The target is pyruvate kinase from Alkalihalophilus, possibly a single domain of it.

Target sequence: MEKYTVDRIEDGQMAVLLKRDDEKISKDVSLDDLPKGISEGDILSIRFDEQGNIVQAKILKVEKEAALKKANDLLEKLRNKNKKS

Starting minibinder sequence: NRILRIIFRILRRIIRLLLREFFQFLFPFIPRIVIREFADDEGGGRGRRRRLSERRREDIEDGLRMILFLIRKRVERILDRIFDRIFERLSQ

In silico complex, binder last:
């Protein structure tokens, strides 16, 4: 299974996914093939078959929340470093 | 009016793709700088260099990816507001 970020949702019908380990790789997929309730910025775990069809997909809510926490921690460290310098 | 709406939709899509490509171009360079700065701080001193664990490096990369994503989405929101105002003026 590979991880993707939901980059954009178009017209309520399609999602643009970016592969997390190589964001140059993008895939356009139907929302009908994805779990309900996805939003931009969600992290998905997806398995594709040989034809490129989605066999399994799930929302990694904990991983999105962890990425947000890591982002906030990093910003706070940068802010504190400037403040002490 | 319909034609103008189609033109603006195409233009917005092109701009979003260019922004995505720009931020993806930046991502490989920024983590090296940030990781080096935090490695020096975590070393706490002179004369010792410590390798960041693979997990810590991944955490920094995840944080930076999220920051750049959020910045890009904010820029896209600002551009949408600008395009909406231009569309309103042109459709009068």
């Amino acid at each position: 299974m590979e991880k993707y970020t939901v980059d954009r949702i178009e017209d309520g019908q399609m999602a643009v996914l970016l592969k997390r380990d190589d964001e140059k790789i993008s895939k356009d997929v139907s929302l009908d093939d994805l779990p309900k309730g996805i939003s931009e910025g969600d992290i998905l775990s997806i398995r594709f078959d040989e034809q490129g069809n989605i066999v399994q997909a799930k929302i990694l809510k904990v991983e999105k929340e962890a990425a947000l926490k890591k982002a906030n921690d990093l910003l706070e460290k940068l802010r504190n470093k400037n403040k002490k310098s | 009016n319909r034609i103008l709406r189609i033109i603006f939709r195409i233009l917005r899509r092109i701009i979003r793709l260019l922004l995505r490509e720009f931020f993806q171009f930046l991502f490989p360079f920024i983590p090296r700088i940030v990781i080096r700065e935090f490695a020096d701080d975590e070393g706490g001193g002179r004369g010792r260099r410590r390798r960041l664990s693979e997990r810590r490096r991944e955490d920094i990369e995840d944080g930076l990816r999220m920051i750049l994503f959020l910045i890009r989405k904010r820029v896209e929101r600002i551009l949408d507001r600008i395009f909406d105002r231009i569309f309103e003026r042109l459709s009068q």

All structures here are computer models, and every effect on binding is predicted from them rather than measured.

The first mutant changes the binder's Glu37 to Asp and Lys73 to Phe. In the starting design, which serves as the baseline, Glu37 in the first helix forms a salt bridge and a backbone hydrogen bond with the target's Lys81. Lys73, in the second helix, bonds to both side chain and backbone of the target's Asp7. The pair is predicted to be severely damaging, and no reliable binding arrangement emerges. Asp has less reach and Phe has no charge, so both polar anchors may suffer.

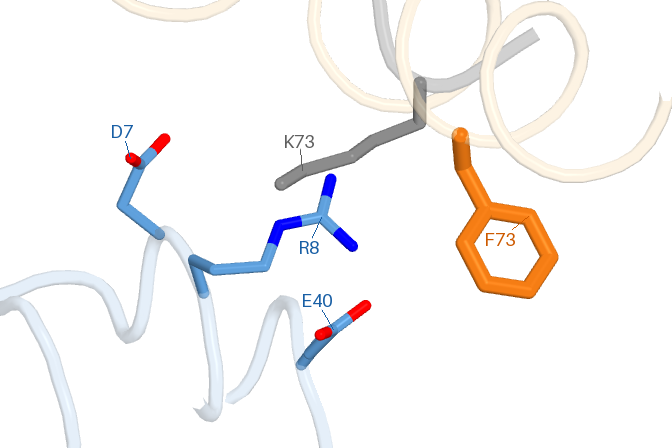
Lys73 to Phe near the target's Asp7, Arg8 and Glu40, with the old side chain gray, the new one orange and target residues blue. Only one of the repeated predictions is pictured each time, with dashes for its possible hydrogen bonds; only those that persist from model to model count as bonds in the text.

Next come Arg20 to Trp and Leu64 to Tyr. The binder's Arg20 pairs with the target's Asp7 and rests on Leu18, close to the like-charged Arg8, while Leu64 meets the target's Leu74. Binding is predicted to weaken. Trp lies against the target's Leu18 and Glu23, and Tyr keeps the Leu74 contact. The added aromatic surface may not repay the lost salt bridge.

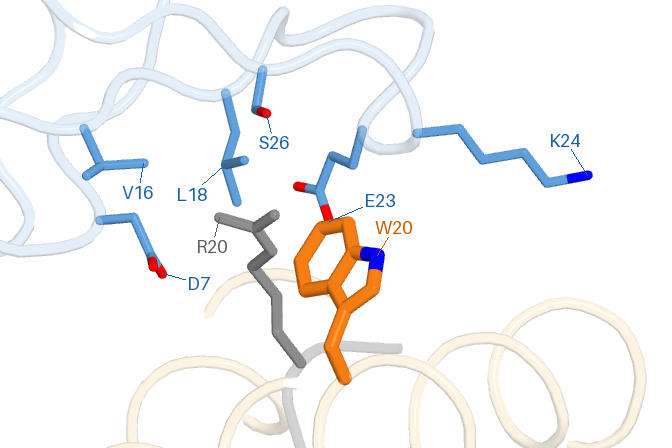
Arg20 to Trp among the target's Asp7, Leu18 and Glu23.

Another mutant combines Gln24 to Asn, Ile60 to Thr and Met66 to Gln. Gln24 hydrogen-bonds to the backbone of the target's Glu23, Ile60 grazes its Leu74, and Met66 covers its Ala67, Leu68 and Ala71. The combination is predicted to be damaging. Asn and Gln retain the old partners and Thr sits more firmly on the target's Leu74, so the contacts do not explain the decline.

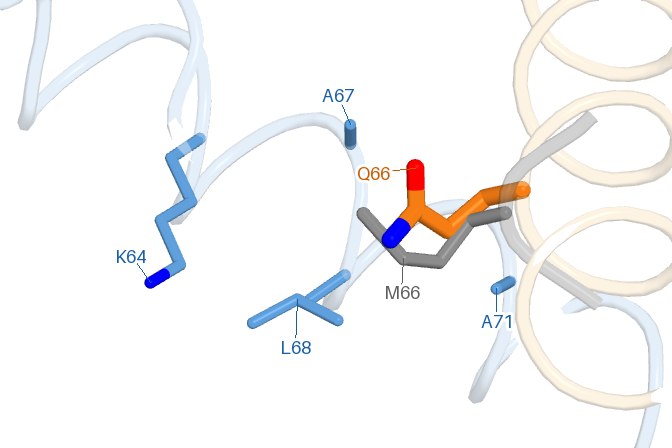
Met66 to Gln beside the target's Ala67, Leu68 and Ala71.

Glu37 to Val is tried with Arg72 to Asn and Lys73 to Arg. Glu37 holds the target's Lys81, and the two basic residues share its Asp7. This mutant is predicted to weaken binding drastically, and it cannot be placed on the target with confidence. Val and Asn cannot form salt bridges, which plausibly loosens both helices at once.

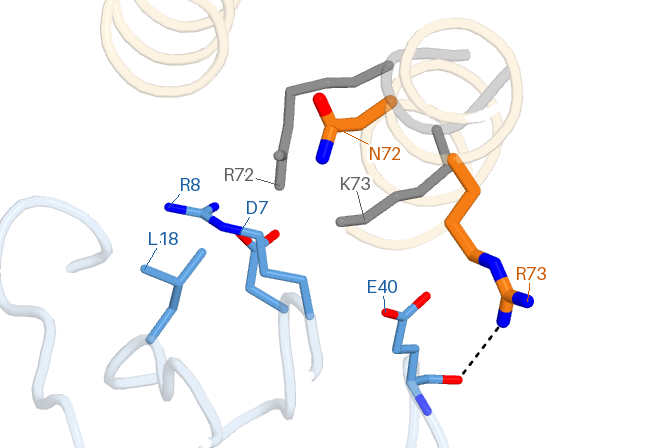
Lys73 to Arg and Arg72 to Asn near the target's Asp7, Arg8 and Glu40.

Val34 to Phe, Ile67 to Val and Lys73 to Glu follow. Val34 just reaches the target's Leu74, Ile67 nestles among its Ala71, Leu74 and Leu75, and Lys73 binds its Asp7. Heavy damage is predicted, with no trustworthy complex. Glu would put a negative charge beside the target's Asp7, a likely penalty, though the altered hydrophobic side chains may contribute.

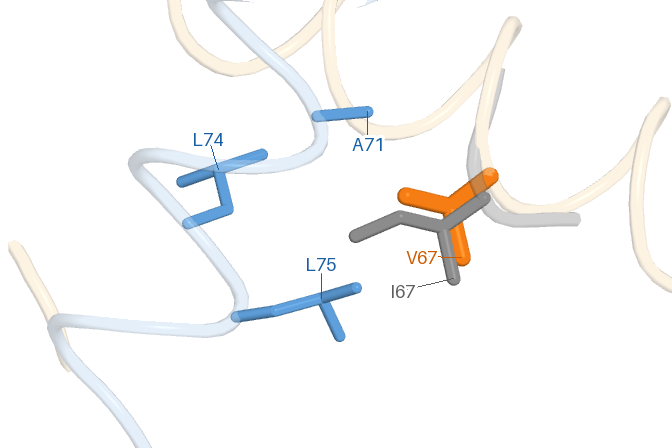
Ile67 to Val against the target's Ala71, Leu74 and Leu75.

Within the binder's second helix, Gly63 goes to Pro, Ile67 to Leu and Leu70 to Lys. All face the target's helix: Gly63 skims Ala67, Lys70, Ala71 and Leu74, Ile67 contacts Ala71, Leu74 and Leu75, and Leu70 brushes Leu68. The set is predicted to weaken binding. Pro presses on the target's Lys70 and Ala71, the new Leu keeps only Leu75, and the binder's Asp62 loses its salt bridge to the target's Lys70. Proline may distort this closely fitted helix.

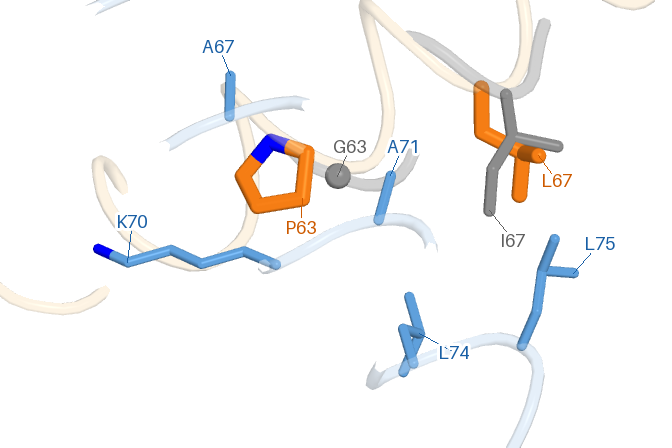
Gly63 to Pro and Ile67 to Leu facing the target's Lys70, Ala71, Leu74 and Leu75.

Gln24 to Asn returns, now with Phe69 to Tyr and Arg72 to Gln. The original residues meet the target's Glu23, Gly41 and Asp7, respectively. The result is predicted to be very damaging, and the binder's position becomes uncertain. Removing the charge that pairs with the target's Asp7 is a plausible cause, although it is not tested alone.

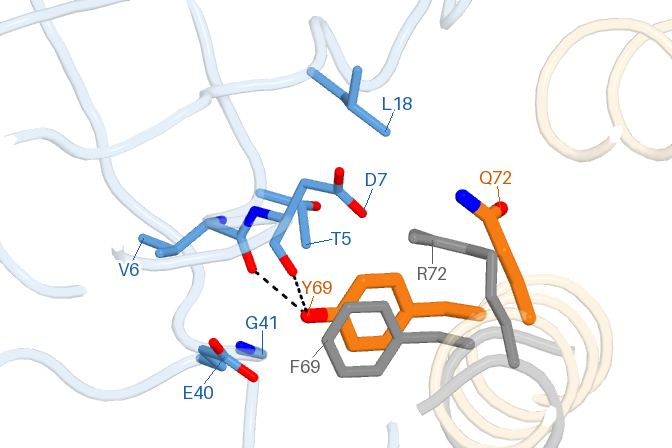
Phe69 to Tyr and Arg72 to Gln near the target's Asp7, Glu40 and Gly41.

The next changes are Arg65 to Gln, Arg72 to Lys and Lys73 to Arg. Arg65 hydrogen-bonds to the backbone of the target's Arg20 despite their like charges, and the other two bind its Asp7. Weaker binding is predicted. Gln keeps the backbone bond and adds one to the target's Glu23, and Lys72 still pairs with Asp7. Arg73, however, leaves the target's Asp7 for Glu40 and gives up its backbone bond, suggesting that side-chain shape matters here as well as charge.

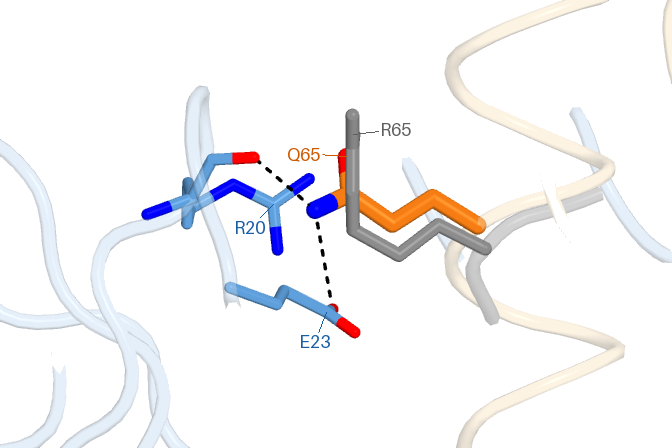
Arg65 to Gln beside the target's Arg20 and Glu23.

Along the first helix, Arg20 goes to Tyr, Gln24 to Met and Phe38 to Met. On the target, the first contacts Asp7 and Leu18, the second Glu23, and the third Leu74, Lys77 and Leu78. Together they are predicted to be damaging. Tyr bonds to the backbone of the target's Glu23 but forfeits the salt bridge, Met24 cannot keep Gln's hydrogen bond, and Met38 misses the target's Leu78. The polar losses may outweigh the new bond.

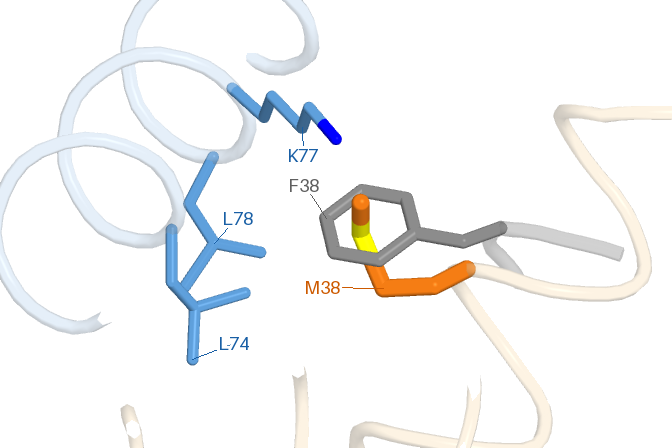
Phe38 to Met against the target's Leu74, Lys77 and Leu78.

Gly63 to Met is paired with Arg72 to Lys. Gly63 lies close to the target's helix around Ala71, and Arg72 pairs with its Asp7. Binding is predicted to weaken sharply, leaving no dependable model of the complex. Since Lys72 kept its salt bridge in an earlier mutant, suspicion falls on Met, which may not fit between the helices.

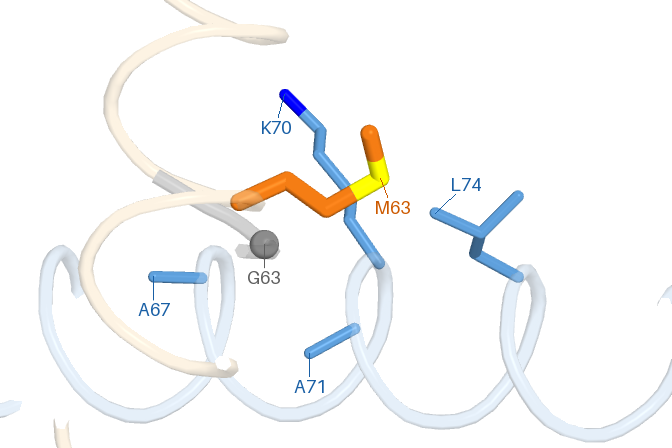
Gly63 to Met facing the target's Ala67, Lys70, Ala71 and Leu74.

Phe38 to Leu is combined with Arg65 to Gln. Phe38 spans the target's Leu74, Lys77 and Leu78, while Arg65 sits beside the target's Arg20. This pair is predicted to be advantageous and becomes the baseline. Leu keeps only the target's Lys77, and the binder's Ile67 loses touch with Leu74. Gln preserves the backbone bond while also bonding to and resting on the target's Glu23. Trading charge repulsion for a hydrogen bond is a likely benefit, though the two changes are not separated.

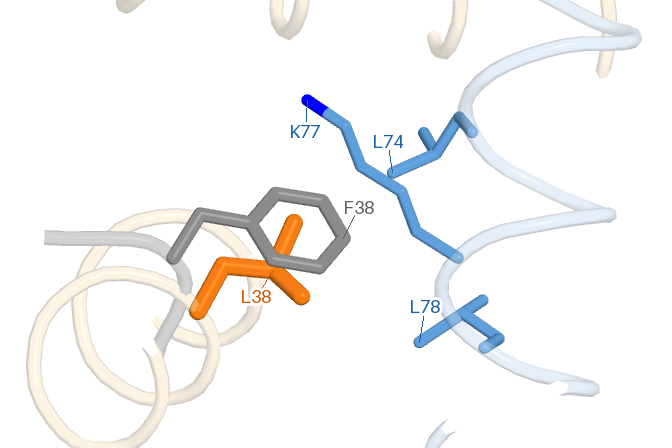
Phe38 to Leu beside the target's Leu74, Lys77 and Leu78.

On this baseline, Asp62 goes to Gln and Gln65 to His. Asp62 forms a salt bridge with the target's Lys70, and Gln65 bonds to its Arg20 and Glu23. The changes are predicted to be tolerated, with no real gain, and are not kept. Gln62 hydrogen-bonds to the target's Lys70 and His holds Glu23 but not Arg20, while the binder's own Arg20 regains a salt bridge to Asp7. Gains and losses appear to balance.

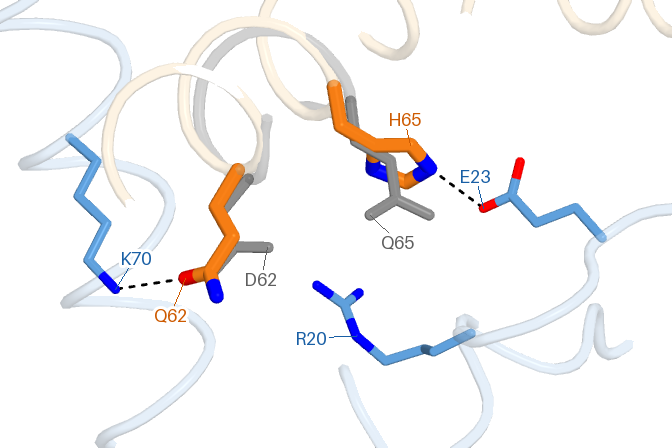
Gln65 to His and Asp62 to Gln with the target's Arg20, Glu23 and Lys70.

Arg20 to Tyr reappears, alongside Leu38 to Ala. In the baseline these residues rest on the target's Leu18 and Lys77, respectively. The mutant is predicted to be strongly damaging. Tyr adds bonds to the backbone of the target's Glu23 and Lys24, but Ala makes no lasting contact. The binder's Gln24 also loses its hydrogen bond, and its Leu64 leaves the target's Leu74. Ala may be too small to support this end of the interface, or Tyr may shift the helix.

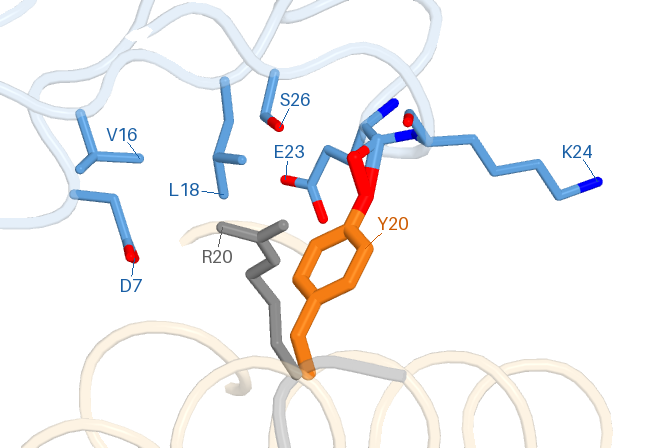
Arg20 to Tyr near the target's Leu18, Glu23 and Lys24.

A further mutant carries Arg20 to Lys, Asp59 to Gly and Leu70 to Ile. Arg20 lies on the target's Leu18, Asp59 pairs with its Lys70, and Leu70 grazes its Leu68. These changes are predicted to weaken binding. All the new residues make only faint contact with those partners. Gly removes a salt bridge and tends to destabilize helices, either of which could contribute.

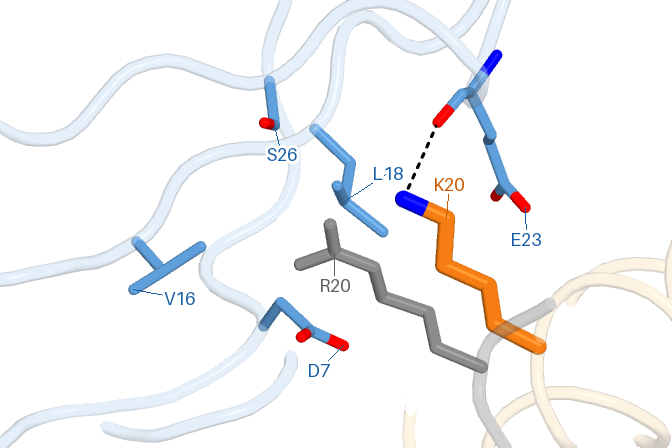
Arg20 to Lys near the target's Asp7, Leu18 and Ser26.

Phe25 to Thr, Glu61 to Arg and Phe69 to Trp are tested together. Only Phe69 has steady contacts, with the target's Thr5 and Gly41. The mutant is predicted to strengthen binding, and it takes over as the baseline. Trp keeps those partners, reaches the target's Glu40 and hydrogen-bonds to Asp7, although the binder's Asp41 lets go of Lys81. Thr and Arg stay clear of the target. Trp's larger ring and NH donor offer the likeliest explanation, but indirect effects of the other changes remain possible.

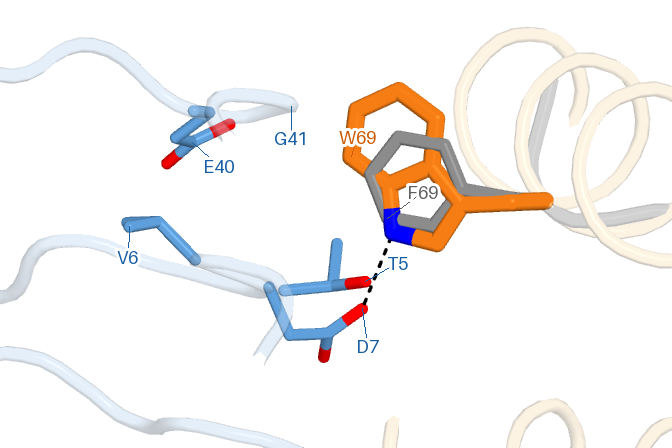
Phe69 to Trp among the target's Thr5, Asp7, Glu40 and Gly41.

Ile67 to Phe, Trp69 to His and Lys73 to Arg come next. Ile67 sits on the target's Ala71 and Leu75, Trp69 covers its Thr5, Glu40 and Gly41, and both Trp69 and Lys73 bond to its Asp7. A large loss of binding is predicted, with no convincing placement of the binder. Phe may crowd the target's helix while His and Arg disturb the fit around Asp7.

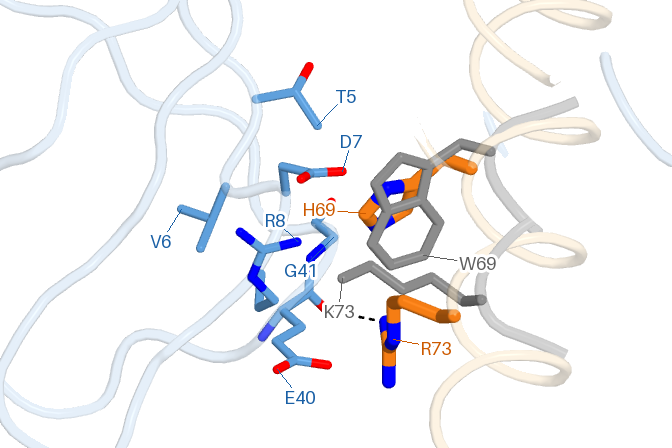
Trp69 to His and Lys73 to Arg near the target's Thr5, Asp7, Arg8 and Glu40.

Arg20 to Gln is joined by Leu38 to Trp. Arg20 now touches the target's Leu18 and hydrogen-bonds to Ser26, while Leu38 lightly meets its Leu74 and Leu78. The pair is predicted to be damaging. Gln keeps the target's Leu18 but loses Ser26, and Trp spreads over Leu74, Lys77 and Leu78. Wider coverage apparently does not offset replacing Arg, or is itself unhelpful.

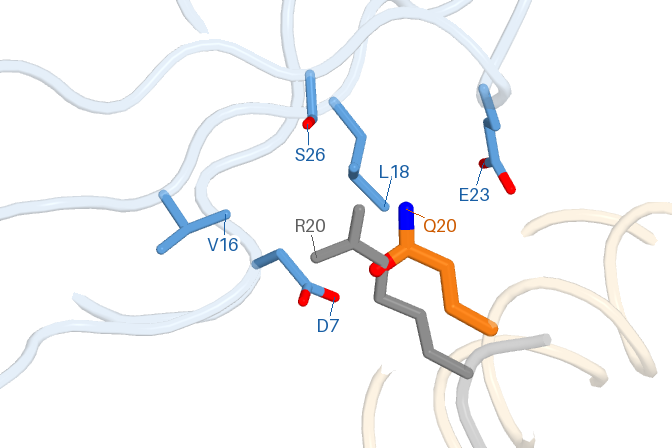
Arg20 to Gln beside the target's Leu18 and Ser26.

Gln24 to Asn and Met66 to Gln are revisited with Pro31 to Leu. Gln24 bonds to the target's Glu23, Met66 covers its Ala67, Leu68 and Ala71, and Pro31 has no steady partner. The combination is predicted to be advantageous and is carried forward. Asn moves to the target's Lys24, Gln66 keeps Met's partners, and Leu31 stays off the target. Several contacts disappear, including the bond from the binder's Gln65 to the target's Arg20, so the interface does not explain the gain. Removing proline may steady the first helix. The other two changes accompanied a decline earlier, though on a different baseline and with Ile60 to Thr.

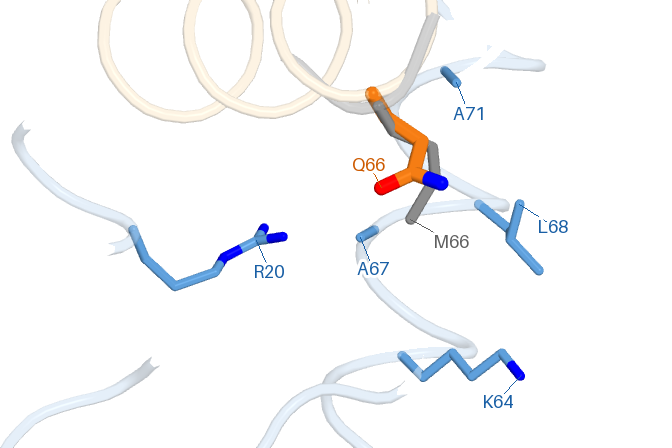
Met66 to Gln against the target's Ala67, Leu68 and Ala71.

This mutant is the best design overall, with a confidently modelled interface and much stronger predicted binding than the start. It carries Gln24 to Asn, Phe25 to Thr, Pro31 to Leu, Phe38 to Leu, Glu61 to Arg, Arg65 to Gln, Met66 to Gln and Phe69 to Trp.

Final sequence: NRILRIIFRILRRIIRLLLREFFNTLFPFILRIVIRELADDEGGGRGRRRRLSERRREDIRDGLQQILWLIRKRVERILDRIFDRIFERLSQ

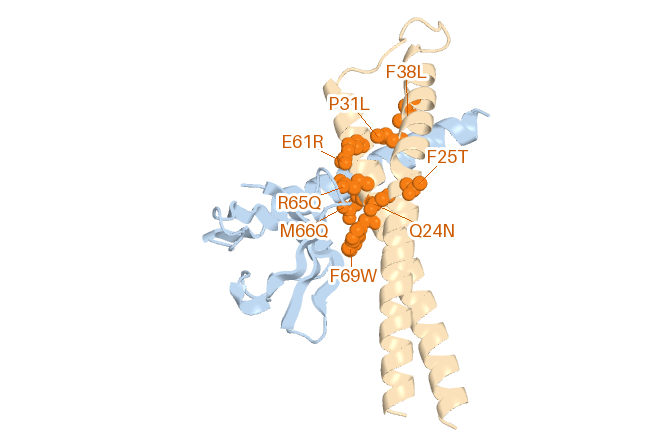
The whole final complex, with the target pale blue, the binder pale orange and side chains that differ from the start as orange spheres.

The predictions favor a binder that grips both the target's strand around Asp7 and its helix from Ala67 to Lys81, with the caution that no change was tested alone. Near the strand, they favor Arg72 paired with the target's Asp7, Lys73 bonded to that residue's backbone, and Trp69 supplying a broad ring and a hydrogen bond. The binder's Arg20 suits the target's Leu18 and Ser26, and a neutral polar residue at binder position 65 suits the target's Arg20 and Glu23 loop.

Along the target's helix, the predictions favor Glu37 opposite Lys81, Asp59 and an acid or amide at 62 opposite Lys70, and Ile67 against Ala71, Leu74 and Leu75. They also favor a medium-sized Leu at binder position 38 and Gly at 63, while Gln can occupy 66. Replacing the binder's Arg20, Glu37, Gly63, Ile67, Arg72 or Lys73 is best avoided, since every mutant that does so is predicted to bind more weakly, even when the replacement is chemically similar.